Mutating a nanobody against a DUF3788 domain-containing protein

The chemical problem at this site is to cover a helical surface that mixes greasy and polar groups. On the target, a DUF3788 domain-containing protein, the hydrophobic L19, I25 and L29 lie among the polar N15, T26, Q33 and Q122 and the charged E30, R32 and E36. A binder has to bury nonpolar surface without stranding a polar group or crowding like charges together. All structures and binding effects here come from computation, not measurement.

Target sequence: MPYERIISKEHRPSNENILKTIGDITYWLELRQYLESSYDFTPELIDGGKHGWAIRYRRSGKTLCNLIPEKGAFTVLIVLGKKEAEKALSIMDQLNANVRQLLDNAKQLHDGRWLWIRVRKQGDVKSIKELLKIKRKPKKAE

Starting nanobody: QVQLVETGGGLVQPGGSLRLSCTASGFTISKVKLTWYRQAPGKQRELVAVIQEDGNKTNYTDSVRGRFTISRDNTKNMVYLQMNSLKPEDTAVYYCNVNLLLSWGQGTQVTVSS

Folding the sequences together gives this model.
Amino acid sequence: MPYERIISKEHRPSNENILKTIGDITYWLELRQYLESSYDFTPELIDGGKHGWAIRYRRSGKTLCNLIPEKGAFTVLIVLGKKEAEKALSIMDQLNANVRQLLDNAKQLHDGRWLWIRVRKQGDVKSIKELLKIKRKPKKAE
Amino acid sequence: QVQLVETGGGLVQPGGSLRLSCTASGFTISKVKLTWYRQAPGKQRELVAVIQEDGNKTNYTDSVRGRFTISRDNTKNMVYLQMNSLKPEDTAVYYCNVNLLLSWGQGTQVTVSS
Repeated sequence: MPYERIISKEHRPSNENILKTIGDITYWLELRQYLESSYDFTPELIDGGKHGWAIRYRRSGKTLCNLIPEKGAFTVLIVLGKKEAEKALSIMDQLNANVRQLLDNAKQLHDGRWLWIRVRKQGDVKSIKELLKIKRKPKKAE
Repeated sequence: QVQLVETGGGLVQPGGSLRLSCTASGFTISKVKLTWYRQAPGKQRELVAVIQEDGNKTNYTDSVRGRFTISRDNTKNMVYLQMNSLKPEDTAVYYCNVNLLLSWGQGTQVTVSS
């Protein structure tokens, strides 16, 4: 979806620029704290090209998710492999309506189902946490 | 505008008390854990206290445990640090943050001197 993202080939955004772009950063902070306390994946600011600058949580060649700042919000990109997608479908009743719809509509590509979850409400954050648990068991029970 | 503003510092004698406040703007603190840090002259910034998002779990660096209390008021979007039995070693600029995810504010100076 063509939300207004940070697209600059010449300048990587500062943390302040990222936060200002998002505006109300409540869910951004909640999710980043969750990721950094529950997992040992290292955040890295990356140039996603046409998809915008993003914070990628990656370890040993494995990506957990990307957080993509957008004007007034942010999107979490989660890529589910075949078995991970099957597990996500088996827990549909634990996902909010927005994330269920995204999961139902996502095409199965050769590298998985790409879920672009724009975060607007607490249910989105809760659903994202459930999907992350499918990809990797957290260090501590949530 | 995302902002954390620290207030409540001052000059106090050893054994005295101060209450620091941190006011958050641009986000709601209810879903995040909050942290107080301090930086003494010539030293690196160090963690002082943490309060979890539910407000019932707190943790402290050893040098302040039993003397300092972190608390939050989600309705006012504020975090506090009650500092009792202050010592000269507590002299520092005090800052609040969200796991270092925000830009540092100006801080509030606490000076403990006889």

Residues are numbered sequentially along each chain, not by an antibody scheme. The starting nanobody meets the target through CDR1 (G26, F27, T28, K31, V32, K33), CDR3 (V98, N99, L101, L102) and framework residue V2. Every mutation is in the nanobody, and target residues are labelled as such. Each candidate is made from the running best and compared with it.

1. N99Y, in CDR3, is predicted to be harmless but no improvement. N99 packs against target Q33 and hydrogen-bonds to it. Tyrosine keeps only the packing, and neighboring V98 loses contact with target L29 and Q33. The hydrogen bond seems dispensable, at least when a ring replaces the amide. The starting design remains the running best.

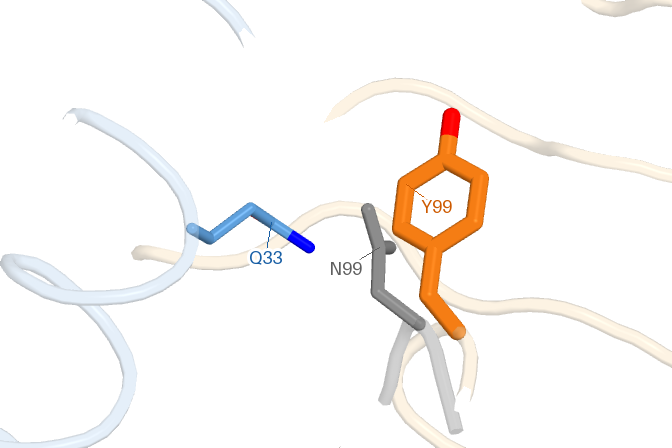
N99Y beside target Q33, with the old side chain gray, the new one orange and target residues blue. Only one of the repeated predictions is pictured each time, with dashes for its possible hydrogen bonds; the discussion ignores those that don't recur across predictions.

2. N99R is predicted to bind worse. Where asparagine engages target Q33, arginine yields no reliable model of the complex. Since bulky tyrosine is tolerated, charge or flexibility is a likelier problem than size alone. The mutation is dropped.

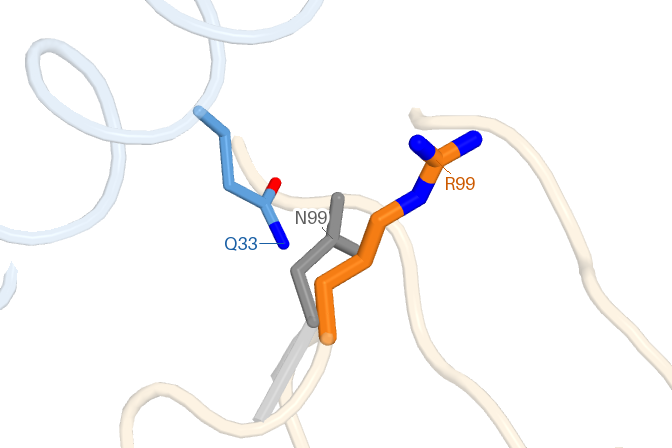
N99R with target Q33.

3. With L102I, in CDR3, predicted binding is about the same. Both isomers pack against target L29, so moving the branch point changes little, although nanobody V32 loses its contact with target E30. Leucine stays.

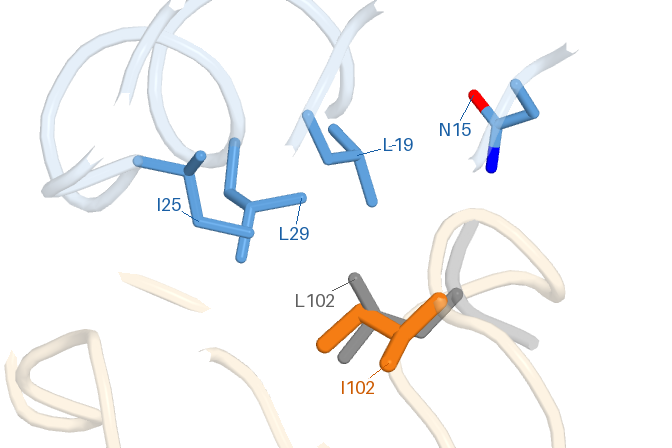
L102I with target N15, L19, I25 and L29.

4. V32N, in CDR1, is predicted to be very harmful. Valine rests on target L29, E30 and Q33, while the asparagine variant cannot be placed with confidence. An amide is costly to strip of water, and a leucine neighbor offers no hydrogen bond in return, which may explain the loss. Valine is retained.

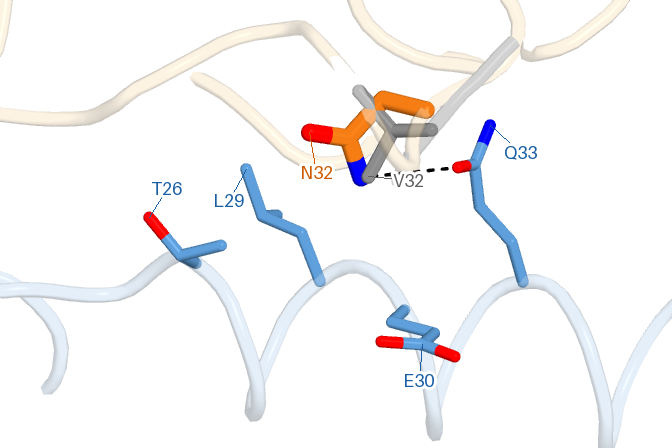
V32N with target T26, L29, E30 and Q33.

5. K31R, also in CDR1, is predicted to bind better. Lysine packs against target T26, E30 and Q122. Arginine keeps these contacts and adds a salt bridge to E30 and a hydrogen bond to Q122, while nanobody V98 slips off target Q33. The charge is unchanged, so the gain probably reflects the guanidinium group's reach and multiple hydrogen-bond donors. This becomes the running best.

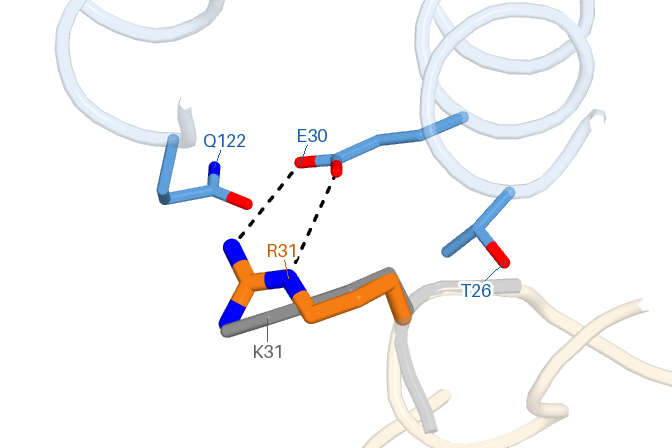
K31R with target T26, E30 and Q122.

6. Together, V32L/L102D are predicted to be helpful. In the running best V32 touches target L29 and E30, and the longer leucine reaches Q33 as well. Position 102 gives up packing on target L29, its aspartate instead touching and hydrogen-bonding to target N15. CDR3 also rearranges: L100 takes over L101's backbone hydrogen bond to target N15 and packs against target R32 and Q33. L101 stops packing on target L29, and nanobody K33 on target Q33. Neither mutation is tested alone, so the credit belongs to the pair, and both are carried forward.

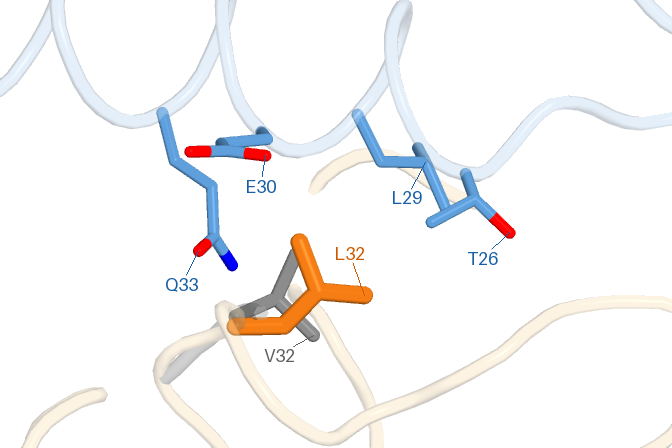
V32L with target T26, L29, E30 and Q33.

7. L100F, in CDR3, is predicted to bind better. Phenylalanine keeps leucine's backbone hydrogen bond to target N15 and its packing on target R32 and Q33, and extends to target E36. Nanobody V98 loses contact with target L29. A broad ring plausibly covers the carbon stems of these long polar side chains more fully. This candidate is the new running best.

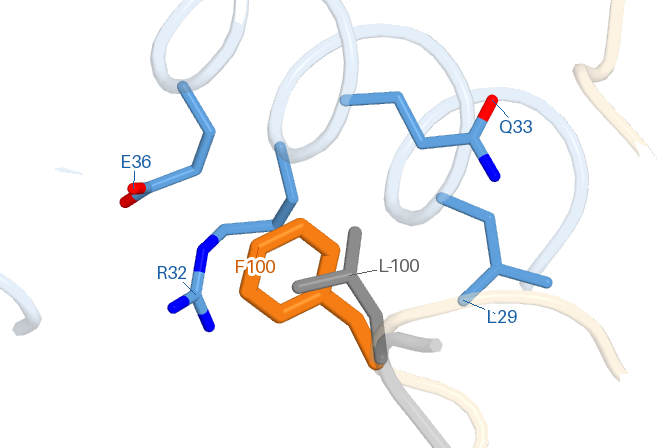
L100F with target L29, R32, Q33 and E36.

8. For R31G, the prediction is much worse binding. In the running best, R31 packs against target E30 and Q122 and hydrogen-bonds to Q122, though the earlier salt bridge is no longer evident. Glycine leaves no dependable pose. It removes the whole side chain and may also loosen the loop. Arginine stays.

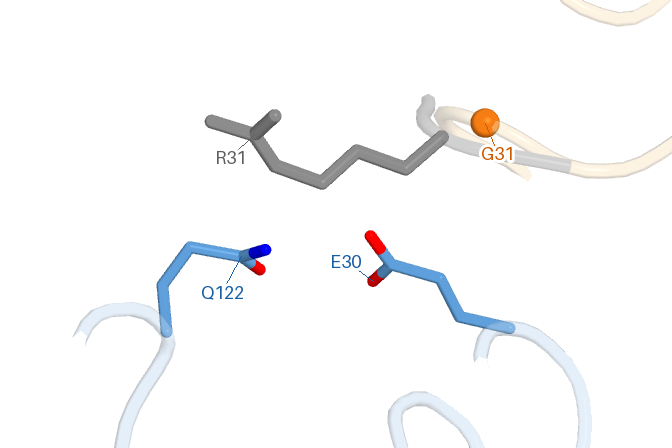
R31G with target E30 and Q122.

9. F100R is predicted to be harmful. Arginine preserves the backbone hydrogen bond to target N15 and the packing on target R32 and E36, and even forms a salt bridge with E36. However, it loses the ring's contact with target Q33 and brings a positive charge close to target R32. Those costs apparently outweigh the salt bridge, so phenylalanine is kept.

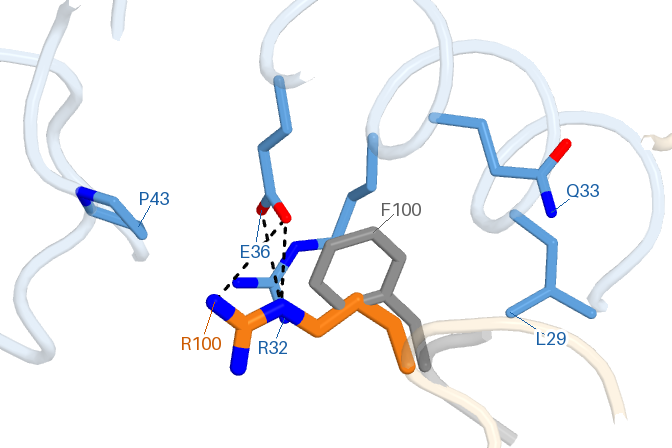
F100R with target L29, R32, Q33, E36 and P43.

10. T28Q, in CDR1, makes little difference to predicted binding. Threonine and glutamine both hydrogen-bond to target T26 through the backbone, an interaction that need not depend on the side chain. The running best is unchanged.

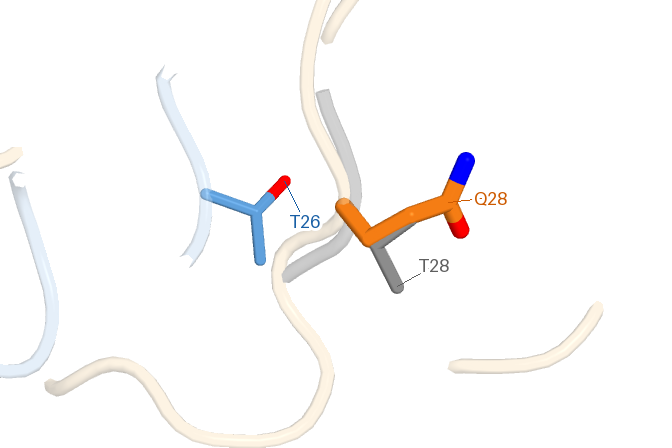
T28Q with target T26.

11. T28Y/L32G is predicted to bind far worse. No trustworthy pose replaces the one in which T28 bonds to target T26 and L32 packs against target L29, E30 and Q33. Removing leucine's side chain is a plausible cause, but the tyrosine may contribute too. Both mutations are discarded.

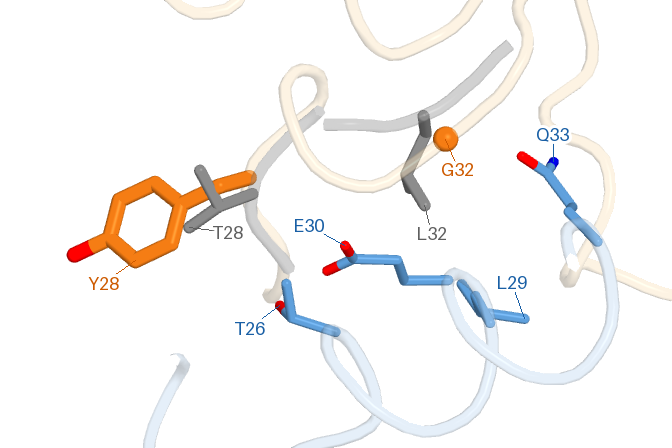
T28Y/L32G laid onto the earlier design's pose, with target T26, L29, E30 and Q33.

12. The CDR1 pair F27M/L32F is predicted to be strongly harmful. F27 and L32 both lie against target L29, with L32 also touching target E30 and Q33, and the variant has no well-defined placement. Both positions stay hydrophobic, which suggests that shape matters, although either mutation could be responsible. Neither is kept.

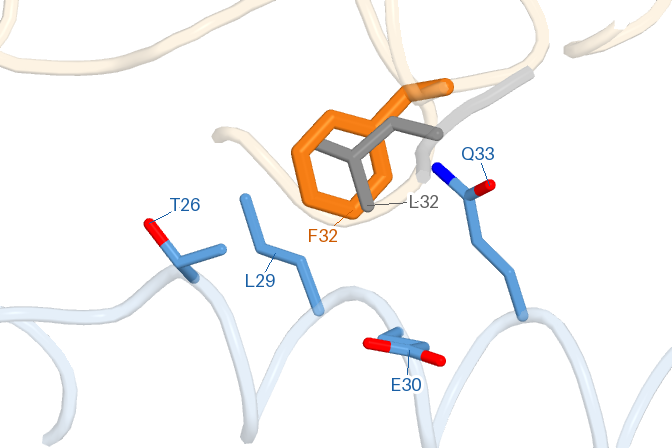
L32F with target T26, L29, E30 and Q33.

13. F27A is predicted to bind much worse. The ring packs against target L29, whereas alanine only grazes target I25 and T26. Nanobody R31 also loses its packing on target E30. The ring therefore seems both to cover hydrophobic surface and to help seat CDR1, and it stays.

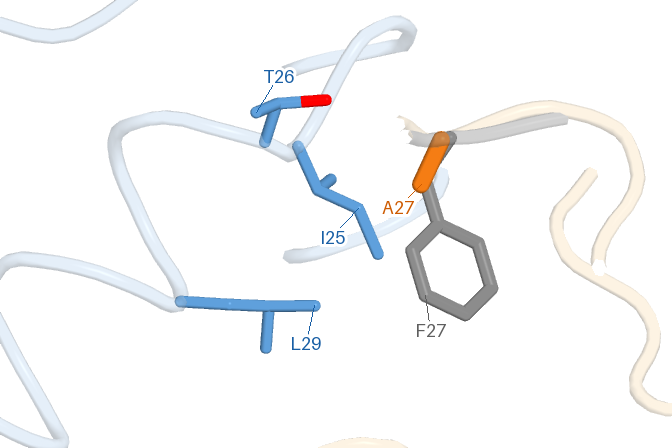
F27A with target I25, T26 and L29.

14. With L32H, the design is predicted to bind far worse. Leucine's packing on target L29, E30 and Q33 gives way to an uncertain pose. Histidine, like the asparagine tried earlier, is polar and flat-ended, so this spot appears to prefer an aliphatic side chain. Leucine remains.

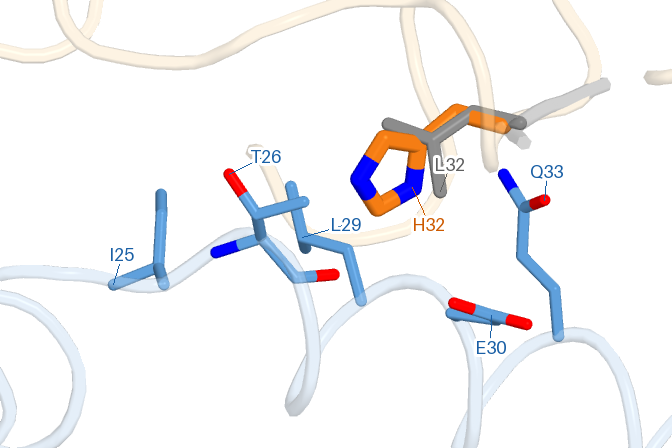
L32H laid onto the earlier design's pose, with target I25, T26, L29, E30 and Q33.

15. F100G is predicted to be very harmful. Glycine merely brushes target N15 and L29. The packing on target R32, Q33 and E36 is gone, and so is the backbone hydrogen bond to N15, suggesting that a substantial side chain holds the backbone in place. The mutation is rejected.

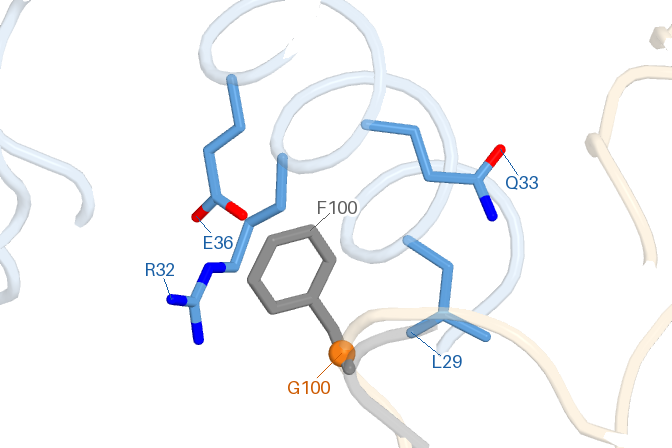
F100G with target L29, R32, Q33 and E36.

16. L101K, in CDR3, is predicted to bind much worse. L101 only skims target N15, L19, I25 and L29, and lysine makes no consistent contact, so direct contacts hardly explain the loss. The neighbors do shift. F100 loses its bond to target N15 and its packing on target Q33 and E36, moving onto target L29, while V98 gains packing on L29 and a backbone hydrogen bond to Q33. Leucine may maintain the loop's arrangement, and it is retained.

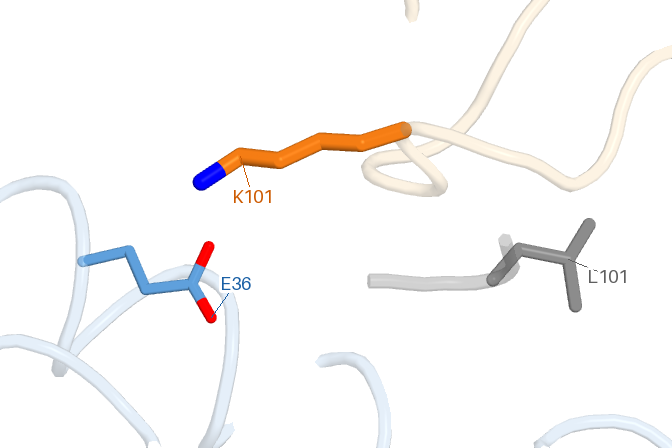
L101K with the old binder laid onto the new pose, showing target E36.

17. T28P/R31F is predicted to be highly harmful. Proline, which has no backbone NH, packs against target T26 but loses threonine's hydrogen bond to it. Phenylalanine keeps arginine's packing on target E30 and Q122 but cannot make its hydrogen bond to Q122. Packing seems a poor substitute for these bonds, though the two effects cannot be separated. Neither mutation is carried forward.

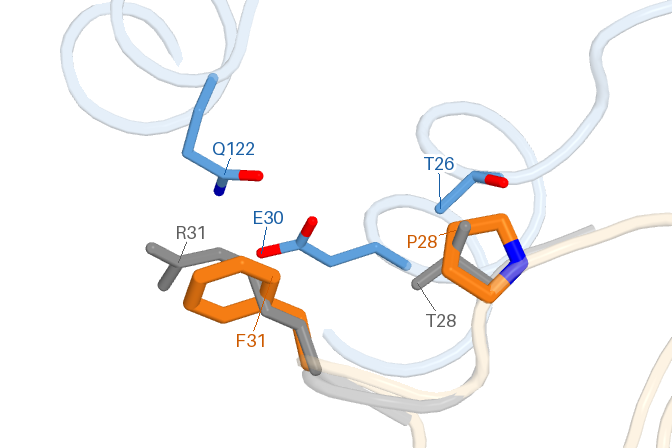
T28P/R31F with target T26, E30 and Q122.

The best design overall is candidate 7, carrying K31R/V32L/L100F/L102D. It is predicted to bind far better than the starting nanobody, and its interface is modelled with confidence.

Final nanobody: QVQLVETGGGLVQPGGSLRLSCTASGFTISRLKLTWYRQAPGKQRELVAVIQEDGNKTNYTDSVRGRFTISRDNTKNMVYLQMNSLKPEDTAVYYCNVNFLDSWGQGTQVTVSS

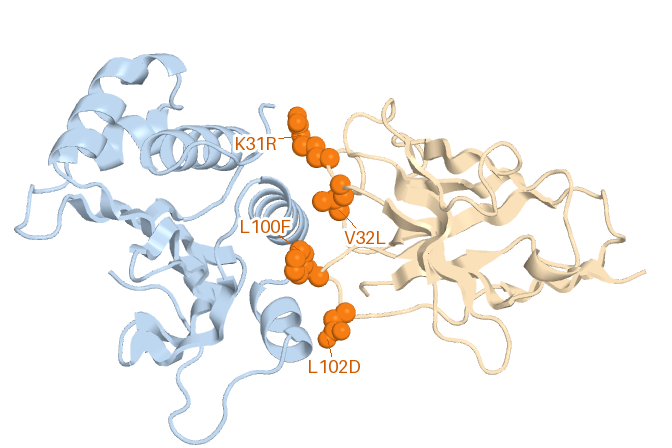
The final complex, with the target pale blue, the nanobody pale orange and the side chains that differ from the start as orange spheres.

For this target, the predictions favor a hydrophobic center edged with hydrogen bonds. In CDR1, they favor phenylalanine at 27 and an aliphatic residue at 32, both against target L29, with arginine at 31 reaching target E30 and Q122. Position 28 accepts threonine or glutamine, either preserving the backbone bond to target T26. Nanobody V2 on target I25 and the backbone bond from nanobody K33 to target Q33 persist but are untested. In CDR3, they favor phenylalanine at 100 across target R32, Q33 and E36, leucine at 101, and aspartate at 102 beside target N15, the last supported only together with V32L.

The predictions argue against shrinking positions 27, 31 or 100 to alanine or glycine as tried here, against polar residues at 32, and against positive charges at 99, 100 or 101. They also call for care with a residue like L101, which scarcely touches the target yet seems to position a neighbor that does.